A tryptophan stood in a short helical stretch near the start of the target chain, with a lysine, a histidine and a phenylalanine close behind. The target was a RidA family protein from Minwuia, possibly one domain of it, and the binder was a three-helix minibinder of 94 residues. Every structure and outcome below was computed, and none was confirmed by experiment.

Target: MKPEMIVPDGQGWAPKHFHMAPATRAKGMIWMSGVVANQSEAGDGAMEAAIEQAFETIGQTLAAAGSDWDHVVDITSYHTDLDGQMKTFMAVKDRYLKGPDYPAWTAISITALAIPTGVVEIKVTAVEKDG

Starting binder: GYLEQLEEIFEEMKELYEEMLANAEEIQQTGDRAISKALRKENKALAKQLDALDNEFSEVLEEANGEVSDEDFDFDEYEDFAKKVFLPVALGLL

Here is the predicted structure of the unmutated complex.
Amino acid sequence: MKPEMIVPDGQGWAPKHFHMAPATRAKGMIWMSGVVANQSEAGDGAMEAAIEQAFETIGQTLAAAGSDWDHVVDITSYHTDLDGQMKTFMAVKDRYLKGPDYPAWTAISITALAIPTGVVEIKVTAVEKDG
Amino acid sequence: GYLEQLEEIFEEMKELYEEMLANAEEIQQTGDRAISKALRKENKALAKQLDALDNEFSEVLEEANGEVSDEDFDFDEYEDFAKKVFLPVALGLL
Repeated sequence: MKPEMIVPDGQGWAPKHFHMAPATRAKGMIWMSGVVANQSEAGDGAMEAAIEQAFETIGQTLAAAGSDWDHVVDITSYHTDLDGQMKTFMAVKDRYLKGPDYPAWTAISITALAIPTGVVEIKVTAVEKDG
Repeated sequence: GYLEQLEEIFEEMKELYEEMLANAEEIQQTGDRAISKALRKENKALAKQLDALDNEFSEVLEEANGEVSDEDFDFDEYEDFAKKVFLPVALGLL
């Protein structure tokens, strides 16, 4: 049985031009492509805004896949400056992943993202909401 | 015809992309978080419009069924443009 590709409105470019799925769904499981929080400007709150936008994009893709924040099972966050970013990242993350049941989480430090101004890339695995 | 439709879509996409670039420049230059947030929201809306135009381009191409050749329209230029426009969105840049 082939996995189902999930393409939220506004993301048709992903399969068409980059040959990637915003999410795939199979057997009640959903795997998302990583979403990068890009801080292209300096200034107070710029990093928080970039991270918030990444979480907003993730939320839209979850909804398109028939899921939501309560059905996320695992996140991995890839940080270009883990020590400098973690406080802000956790503050934003807590606004979306509120508990009391939390997903598994791995946070690691990396040398670079594909885009130099990327601060963190967030990889999400979820399950469908119960039908 | 189809060639004119493809050319019109591509030109509109270039105009929207130029608007996104202007917004990105203002975001970089402003010290005002409220302005920056509003411009990022506007660029997200522009990206959705660009995606819709990219879909329309594909639909016209399918309808044309090969009637527009590489000699008539520079499809490599279009693809290079599309990758440039959408790469930042794909990686969370807008």

The tryptophan was the target's Trp13. At the start, the binder's third helix lay against it and Phe18, while the second helix made polar contacts with the target's Lys16, His17 and Glu41. Each variant was made by editing the working design, the best binder so far, and was compared with it.

With K44H/N55P/E79G, the complex was predicted to form far less readily, and no reliable pose emerged. The binder's Lys44 had only grazed the target's Gln53 and Gln60, but its Asn55 and Glu79 had hydrogen-bonded to the target's Lys16 and His17. Proline and glycine cannot supply those side-chain bonds, and both tend to destabilize helices.

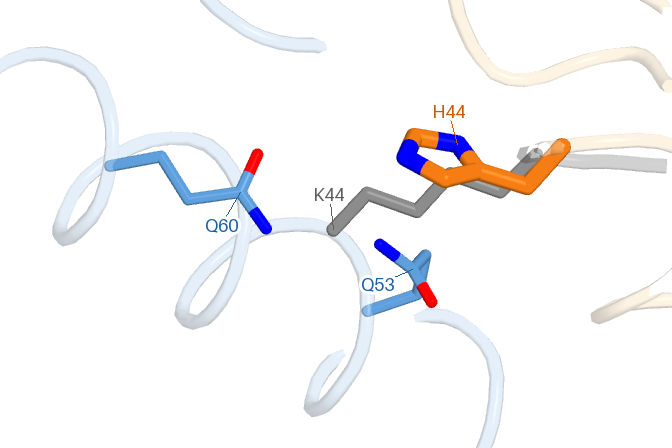
K44H near the target's Gln53 and Gln60, with the old side chain gray, the new one orange and target residues blue. Each close-up shows one of several predicted models, with close polar atoms joined by dashes; only those that persist from model to model count as bonds in the text.

For K44M/A82G/L93V, the predicted outcome was a large loss of affinity, again without a dependable pose. The binder's Ala82 had rested on the target's His17, and its Leu93 on Asn38 and Ile115. Trimming both may have loosened the packing, although the change at 44 could also have contributed.

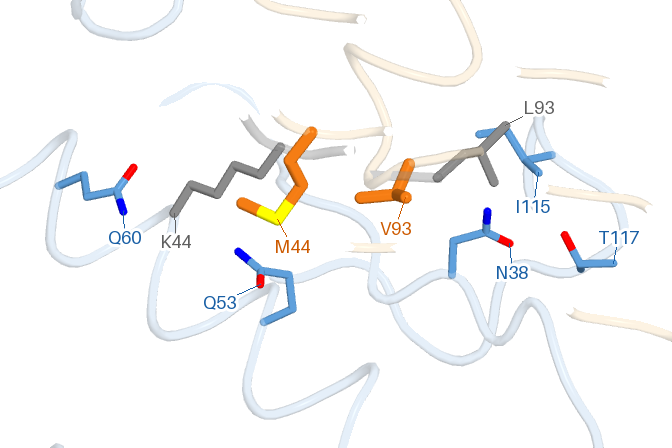
L93V and K44M, with the target's Asn38, Gln53, Gln60 and Ile115.

What E79K/A82R/L87V did, basically, was sharply reduce predicted binding. The binder could not be placed with confidence. Its residues 79 and 82 had met the target's His17, and Leu87 had covered Phe18. Two new positive charges near the target's Lys16 were a plausible liability.

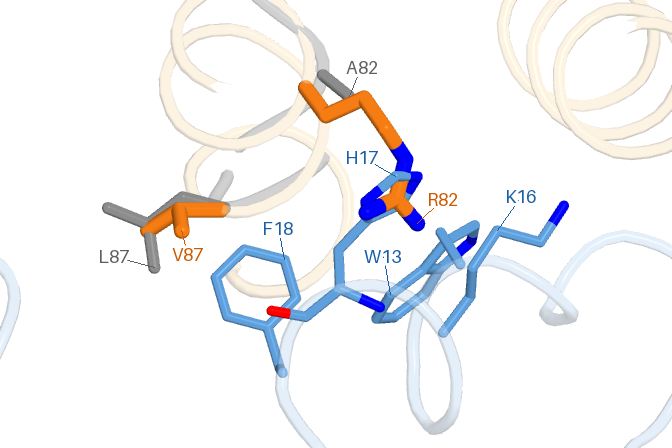
A82R and L87V, laid onto the earlier pose beside the target's Trp13, Lys16, His17 and Phe18.

Relative to the working design, D54S/E79P/V89Q seemed to disfavor the modelled complex strongly, leaving its geometry uncertain. The binder's Asp54 had formed a salt bridge with the target's Lys16 and a hydrogen bond with His17, and serine lacked the charge for that bridge. The other edits put proline into the third helix and a polar group where Val89 had touched the target's Trp13.

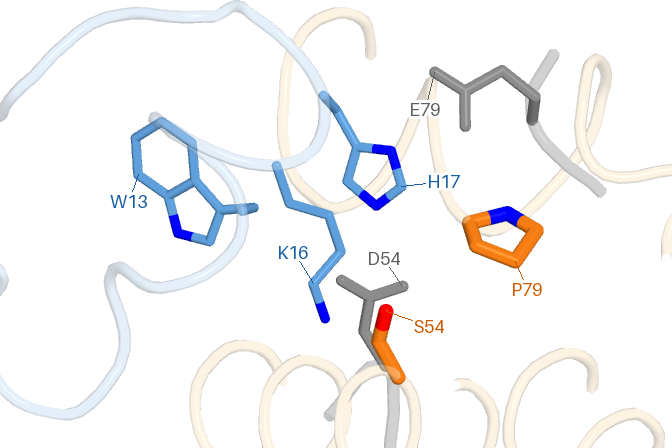
D54S and E79P, laid onto the earlier pose by the target's Trp13, Lys16 and His17.

Given K44A/F86V/L91E, the binder was expected to associate far less readily, and it found no convincing position. Its Phe86 had packed against the target's Trp13 and His17, and its Leu91 against Ile115. Losing an aromatic ring and putting a charge beside a nonpolar side chain could each have hurt.

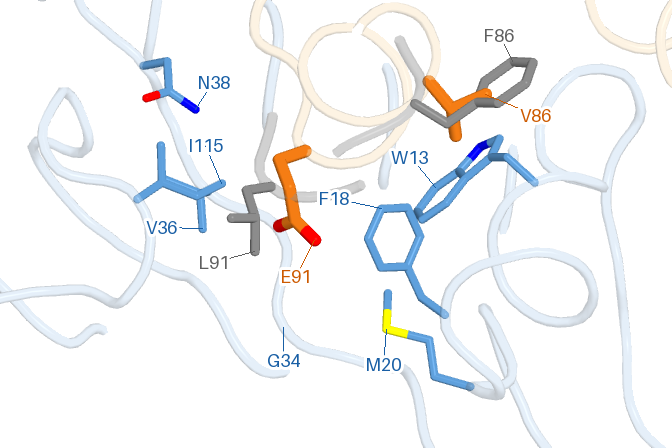
L91E and F86V, with the target's Trp13, Phe18, Met20 and Ile115.

For S36R/K83I/L91G, the prediction was a gain of affinity. In the second helix, Ser36 had made no lasting contact, whereas arginine formed salt bridges with the target's Glu48 and Glu52 and lay against Ala49. The binder's Ile83 met the target's Phe18, as lysine had, now with a wholly nonpolar side chain. Gly91 gave up the leucine's contact with the target's Ile115.

The binder also shifted. Its Gln28 gained a hydrogen bond to the backbone of the target's Asn38, and its Glu25 came up against the target's Glu41, while the links from binder Arg40 to target Glu41 and binder Glu79 to target His17 disappeared. The new salt bridges offered an explanation, but no edit could be credited alone. This variant became the working design.

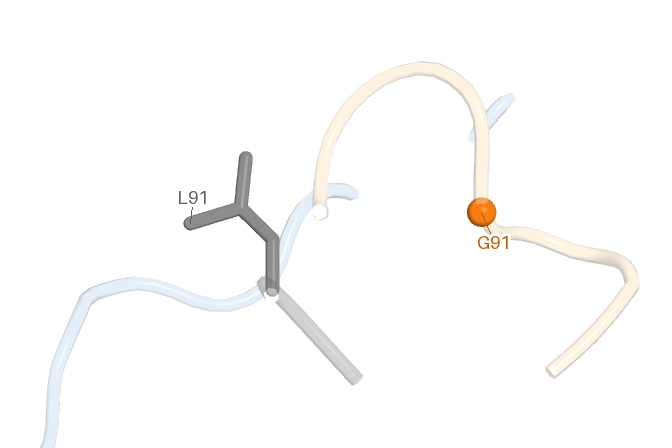
L91G, with the old binder laid onto the new pose and no target residue near enough to draw.

The effect of E25A was to boost predicted binding. In the first helix, Glu25 had held its negative charge close to that of the target's Glu41. Alanine kept the packing without the charge, so relief of repulsion was the likely reason. The edit was carried forward.

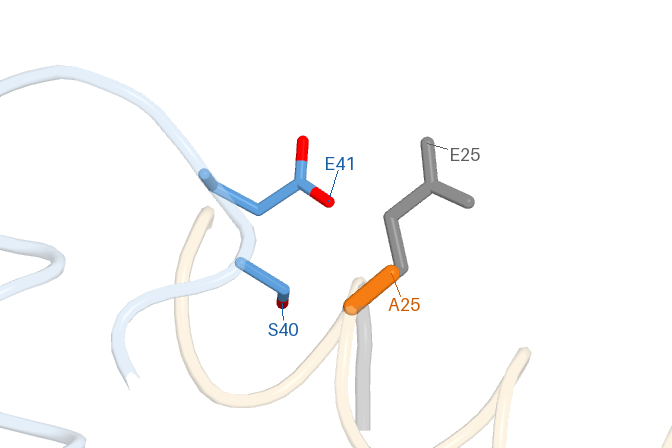
E25A beside the target's Ser40 and Glu41.

Against this working design, Q28K/D51E/L87H appeared to disfavor binding heavily, and the prediction gave no trustworthy pose. The binder's Gln28 had hydrogen-bonded to the target's backbone at Asn38, Ser40 and Glu41, and to the Ser40 side chain. An amide both donates and accepts hydrogen bonds, whereas lysine only donates. The binder's Asp51 had bonded to the backbone of the target's Gly12, and Leu87 by now only brushed Ile115.

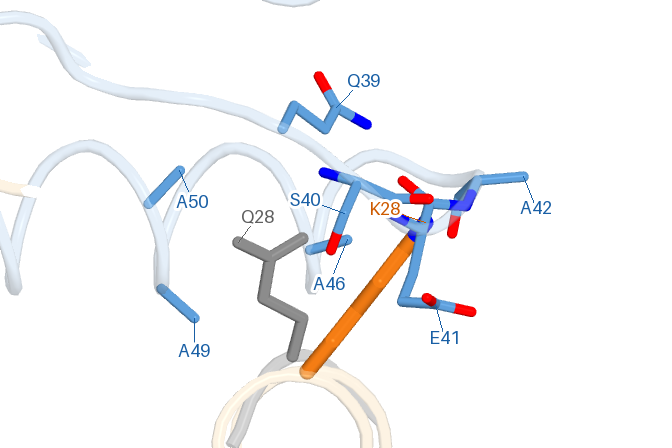
Q28K, laid onto the earlier pose near the target's Gln39, Ser40, Glu41 and Ala46.

With I27M/D54R/V85Y, the complex was predicted to form much less readily, and the placement was unresolved. The binder's Ile27 and Val85 had made little or no contact. Reversing the charge at 54, where aspartate had paired with the target's Lys16, was the most obvious suspect, though it was not tested alone.

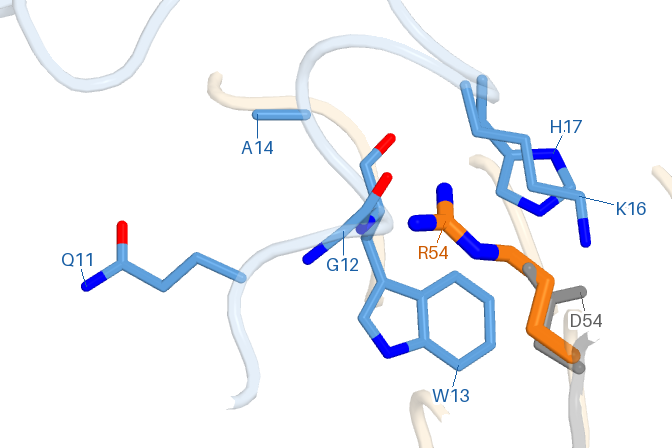
D54R, laid onto the earlier pose beside the target's Trp13, Lys16 and His17.

For L87P, the computed outcome was a large loss of affinity, with no credible pose. The leucine had scarcely reached the target's Ile115, so lost contact explained little. Proline lacks a backbone NH, and next to the binder's existing Pro88 it probably distorted the third helix.

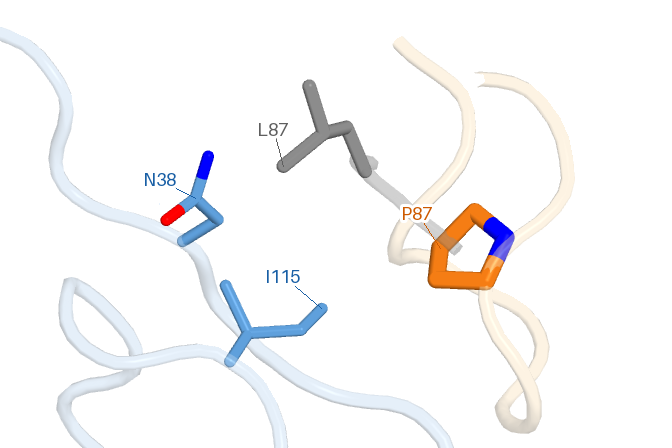
L87P, laid onto the earlier pose near the target's Asn38 and Ile115.

What L93P did was leave predicted binding about as it was. In the binder's terminal loop, Leu93 had no persistent partner. Proline lightly touched the target's Met20, and the binder's Leu87 settled against Ile115. A loop presumably accommodated proline more easily than a helix, but the edit was not adopted here.

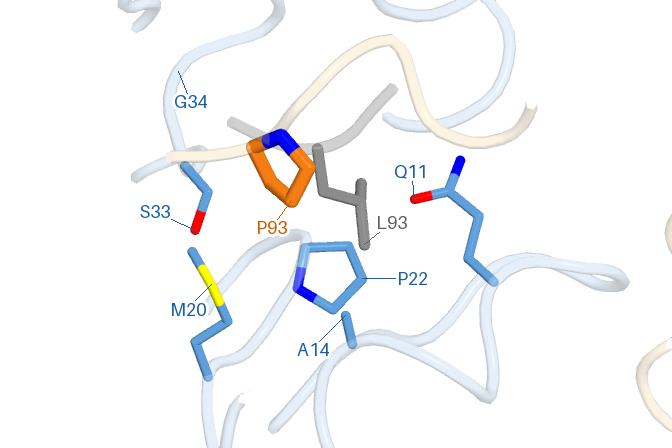
L93P, with the target's Gln11, Ala14, Met20 and Pro22.

Relative to the working design, Q28K/L50Y/I83T seemed strongly to disfavor the computed complex, whose arrangement became unreliable. Besides removing the amide at 28, it put a bulkier residue where the binder's Leu50 had met the target's Trp13, and a smaller, more polar one where Ile83 had met Phe18.

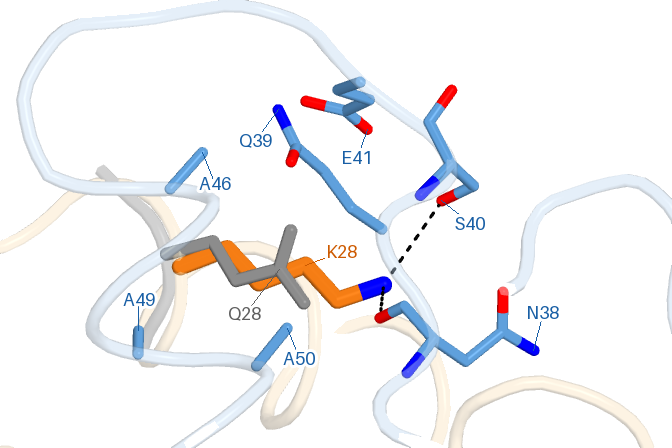
Q28K among the target's Asn38, Gln39, Ser40 and Glu41.

With L50I/D51E/P88D, association was expected to occur far less readily. The binder's Ile50 still packed on the target's Trp13, and Glu51 bonded to the backbone of Gly10 as well as Gly12. Asp88 lost the proline's faint touch on the target's Ile115. The pose moved, bringing the binder's Phe86 onto the target's Ala14 and Met20 but separating binder Ala25 from target Glu41 and binder Lys44 from target Gln60. These mixed changes did not account for so large a drop.

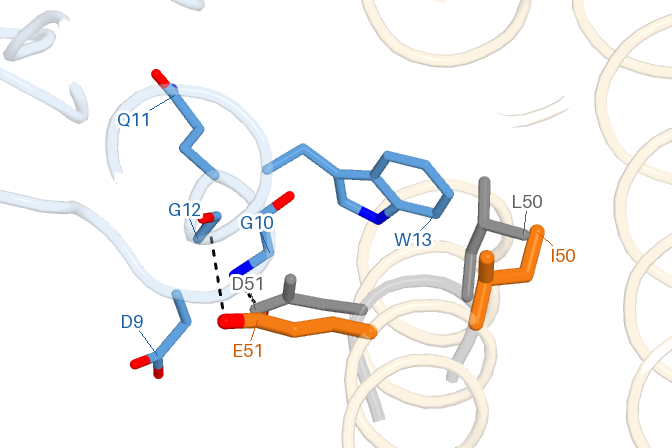
D51E and L50I, with the target's Gly10, Gly12 and Trp13.

For R40V/A47T/S58N, the prediction was a steep loss of affinity and no settled pose. The binder's Arg40 had formed a salt bridge with the target's Glu52 and hydrogen bonds with Gln53 and the Ala49 backbone, all beyond a valine's chemistry. The accompanying edits altered a marginal contact with the target's Gly10 and a hydrogen bond to Lys16.

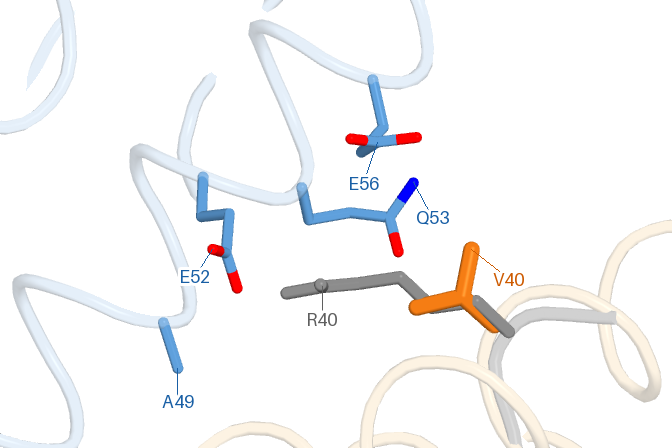
R40V, laid onto the earlier pose facing the target's Ala49, Glu52, Gln53 and Glu56.

F81M/A82S/L94A greatly reduced predicted binding and left the docking in doubt. The binder's Phe81 and Ala82 had both lain against the target's Trp13, with Ala82 also on His17, while Leu94 had no stable contact. A flexible chain and a hydroxyl may have suited the indole ring less well than the original pair.

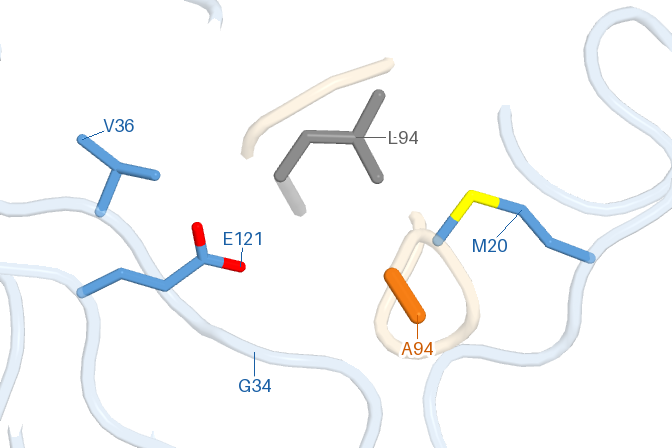
L94A, laid onto the earlier pose near the target's Met20, Val36 and Glu121.

Compared with the working design, Q28M seemed to disfavor the modelled complex severely, and no pose could be trusted. This variant isolated position 28. Methionine is about as large as glutamine but cannot reproduce its hydrogen bonds, which suggested that the target's loop from Asn38 to Glu41 needed the amide itself.

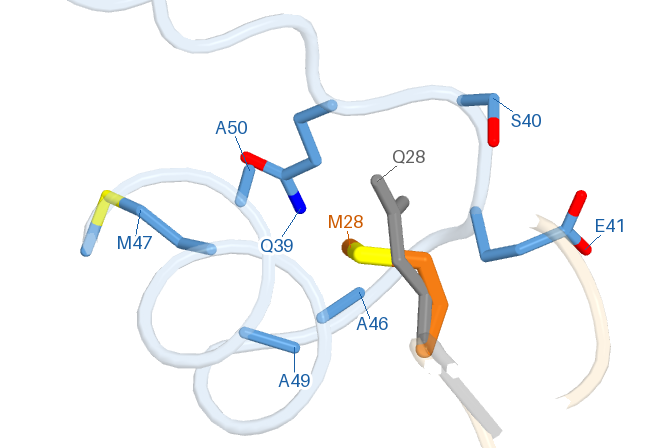
Q28M, laid onto the earlier pose by the target's Gln39, Ser40, Glu41 and Ala46.

With M13S/A25M/K44I, the complex was predicted to form less readily. The binder's Met25 and Ile44 preserved the packing on the target's Glu41 and Gln60, but Ser13 no longer reached the target's Trp13 as methionine had. The binder's Lys48 also lost its salt bridge to the target's Asp9. New contacts with the target's Gly10 and Ala14 apparently did not compensate, and thinner cover over the tryptophan was one possible cause.

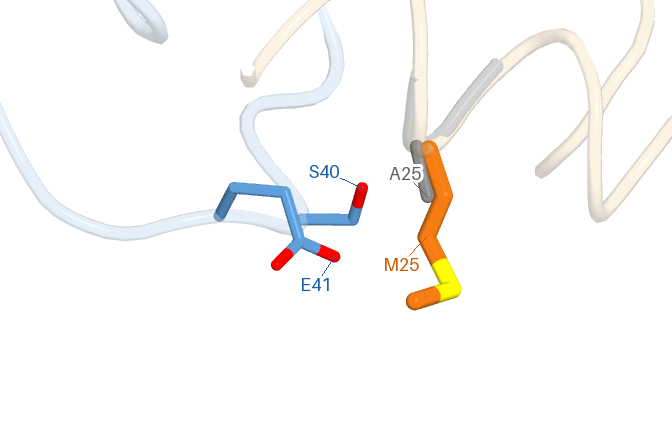
A25M next to the target's Ser40 and Glu41.

For Q28S/R36Y/K44N, the computed outcome was a large loss of affinity. The binder's short Ser28 only skimmed the loop that glutamine had gripped. Tyr36 traded the salt bridges with the target's Glu48 and Glu52 for packing on Glu41 and Ala46 and a bond to the Ala46 backbone, while Asn44 bonded to Gln53. As the pose shifted, binder Arg33 lost target Glu52, though binder Arg40 regained target Glu41. The new bonds seemed a poor exchange for the old.

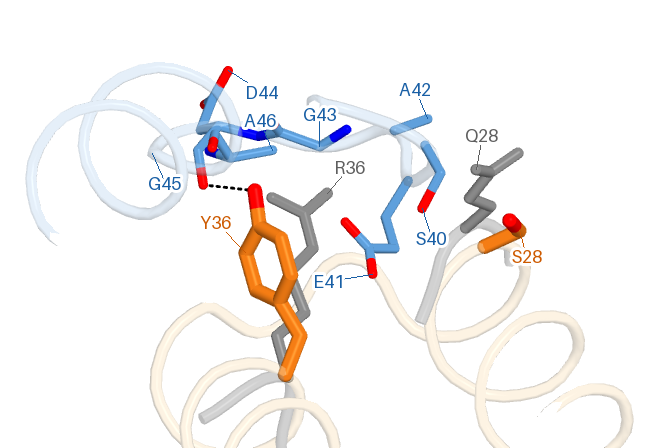
Q28S and R36Y, with the old binder laid onto the new pose near the target's Ser40, Glu41 and Ala46.

What K48I/P88I/L93P did was boost predicted binding. The binder's Ile48 kept touching the target's Asp9 despite giving up the salt bridge, Ile88 made no lasting contact, and Pro93 packed against the target's Met20. The binder's Ala82 exchanged the target's His17 for Phe18, and its Arg40 gained Glu56, although its Arg36 drew near the like-charged Arg95. Since L93P alone had changed little, the gain probably needed at least one of the other edits. Removing proline from the third helix may have helped, but the contacts did not settle this. All three edits were kept.

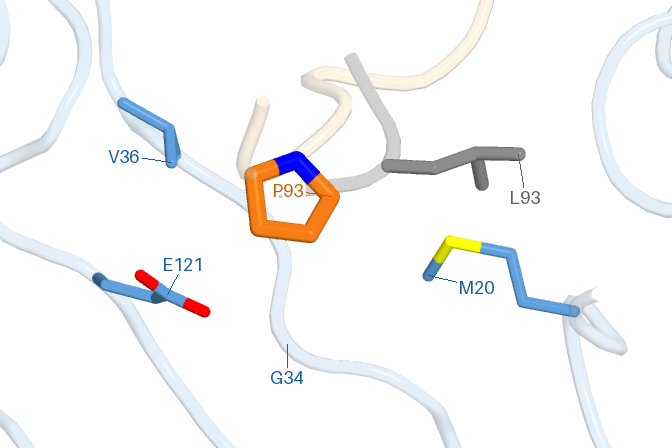
L93P, with the old binder laid onto the new pose beside the target's Met20, Gly34, Val36 and Glu121.

That variant was the best overall. It carried E25A/S36R/K48I/K83I/P88I/L91G/L93P and was predicted, with a confident interface, to bind far better than the starting design.

Final binder: GYLEQLEEIFEEMKELYEEMLANAAEIQQTGDRAIRKALRKENKALAIQLDALDNEFSEVLEEANGEVSDEDFDFDEYEDFAIKVFLIVAGGPL

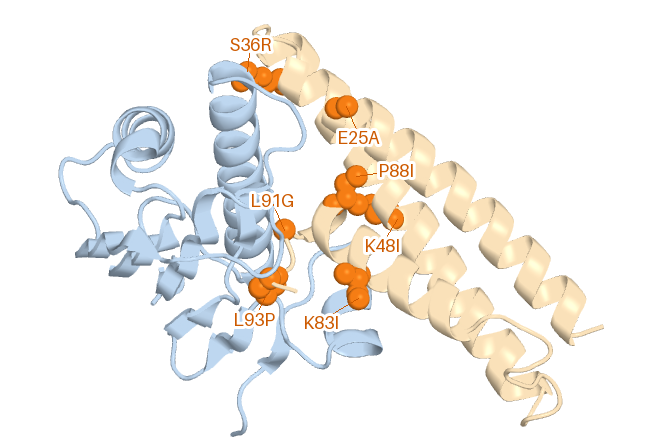
The whole final complex, with the target pale blue, the binder pale orange and the side chains that differ from the start as orange spheres.

The predictions favored a binder that matched several kinds of surface at once. The clearest evidence came from single edits facing the target's loop from Asn38 to Glu41, which called for a hydrogen-bonding glutamine at binder position 28 and a neutral residue such as alanine at 25.

The other preferences rested on modelled contacts and combined edits. Arginines at binder positions 33, 36 and 40 answered the target's acidic Glu48 and Glu52. The binder's Asp54, supported by Asn55 and Ser58, held the target's Lys16 and also reached His17, while Asp51 bonded to the Gly12 backbone. Nonpolar side chains at binder positions 13, 50, 81, 82 and 85 covered the target's Trp13, and those at 82, 83, 86, 93 and 94 covered Phe18 or Met20.

The predictions argued against an acid beside the target's Glu41, replacing the binder's Gln28, and proline at 87 in the third helix. Less directly, they discouraged positive charge near the target's Lys16, removal of the binder's interface arginines, and smaller or more polar side chains against the target's Trp13 and Phe18.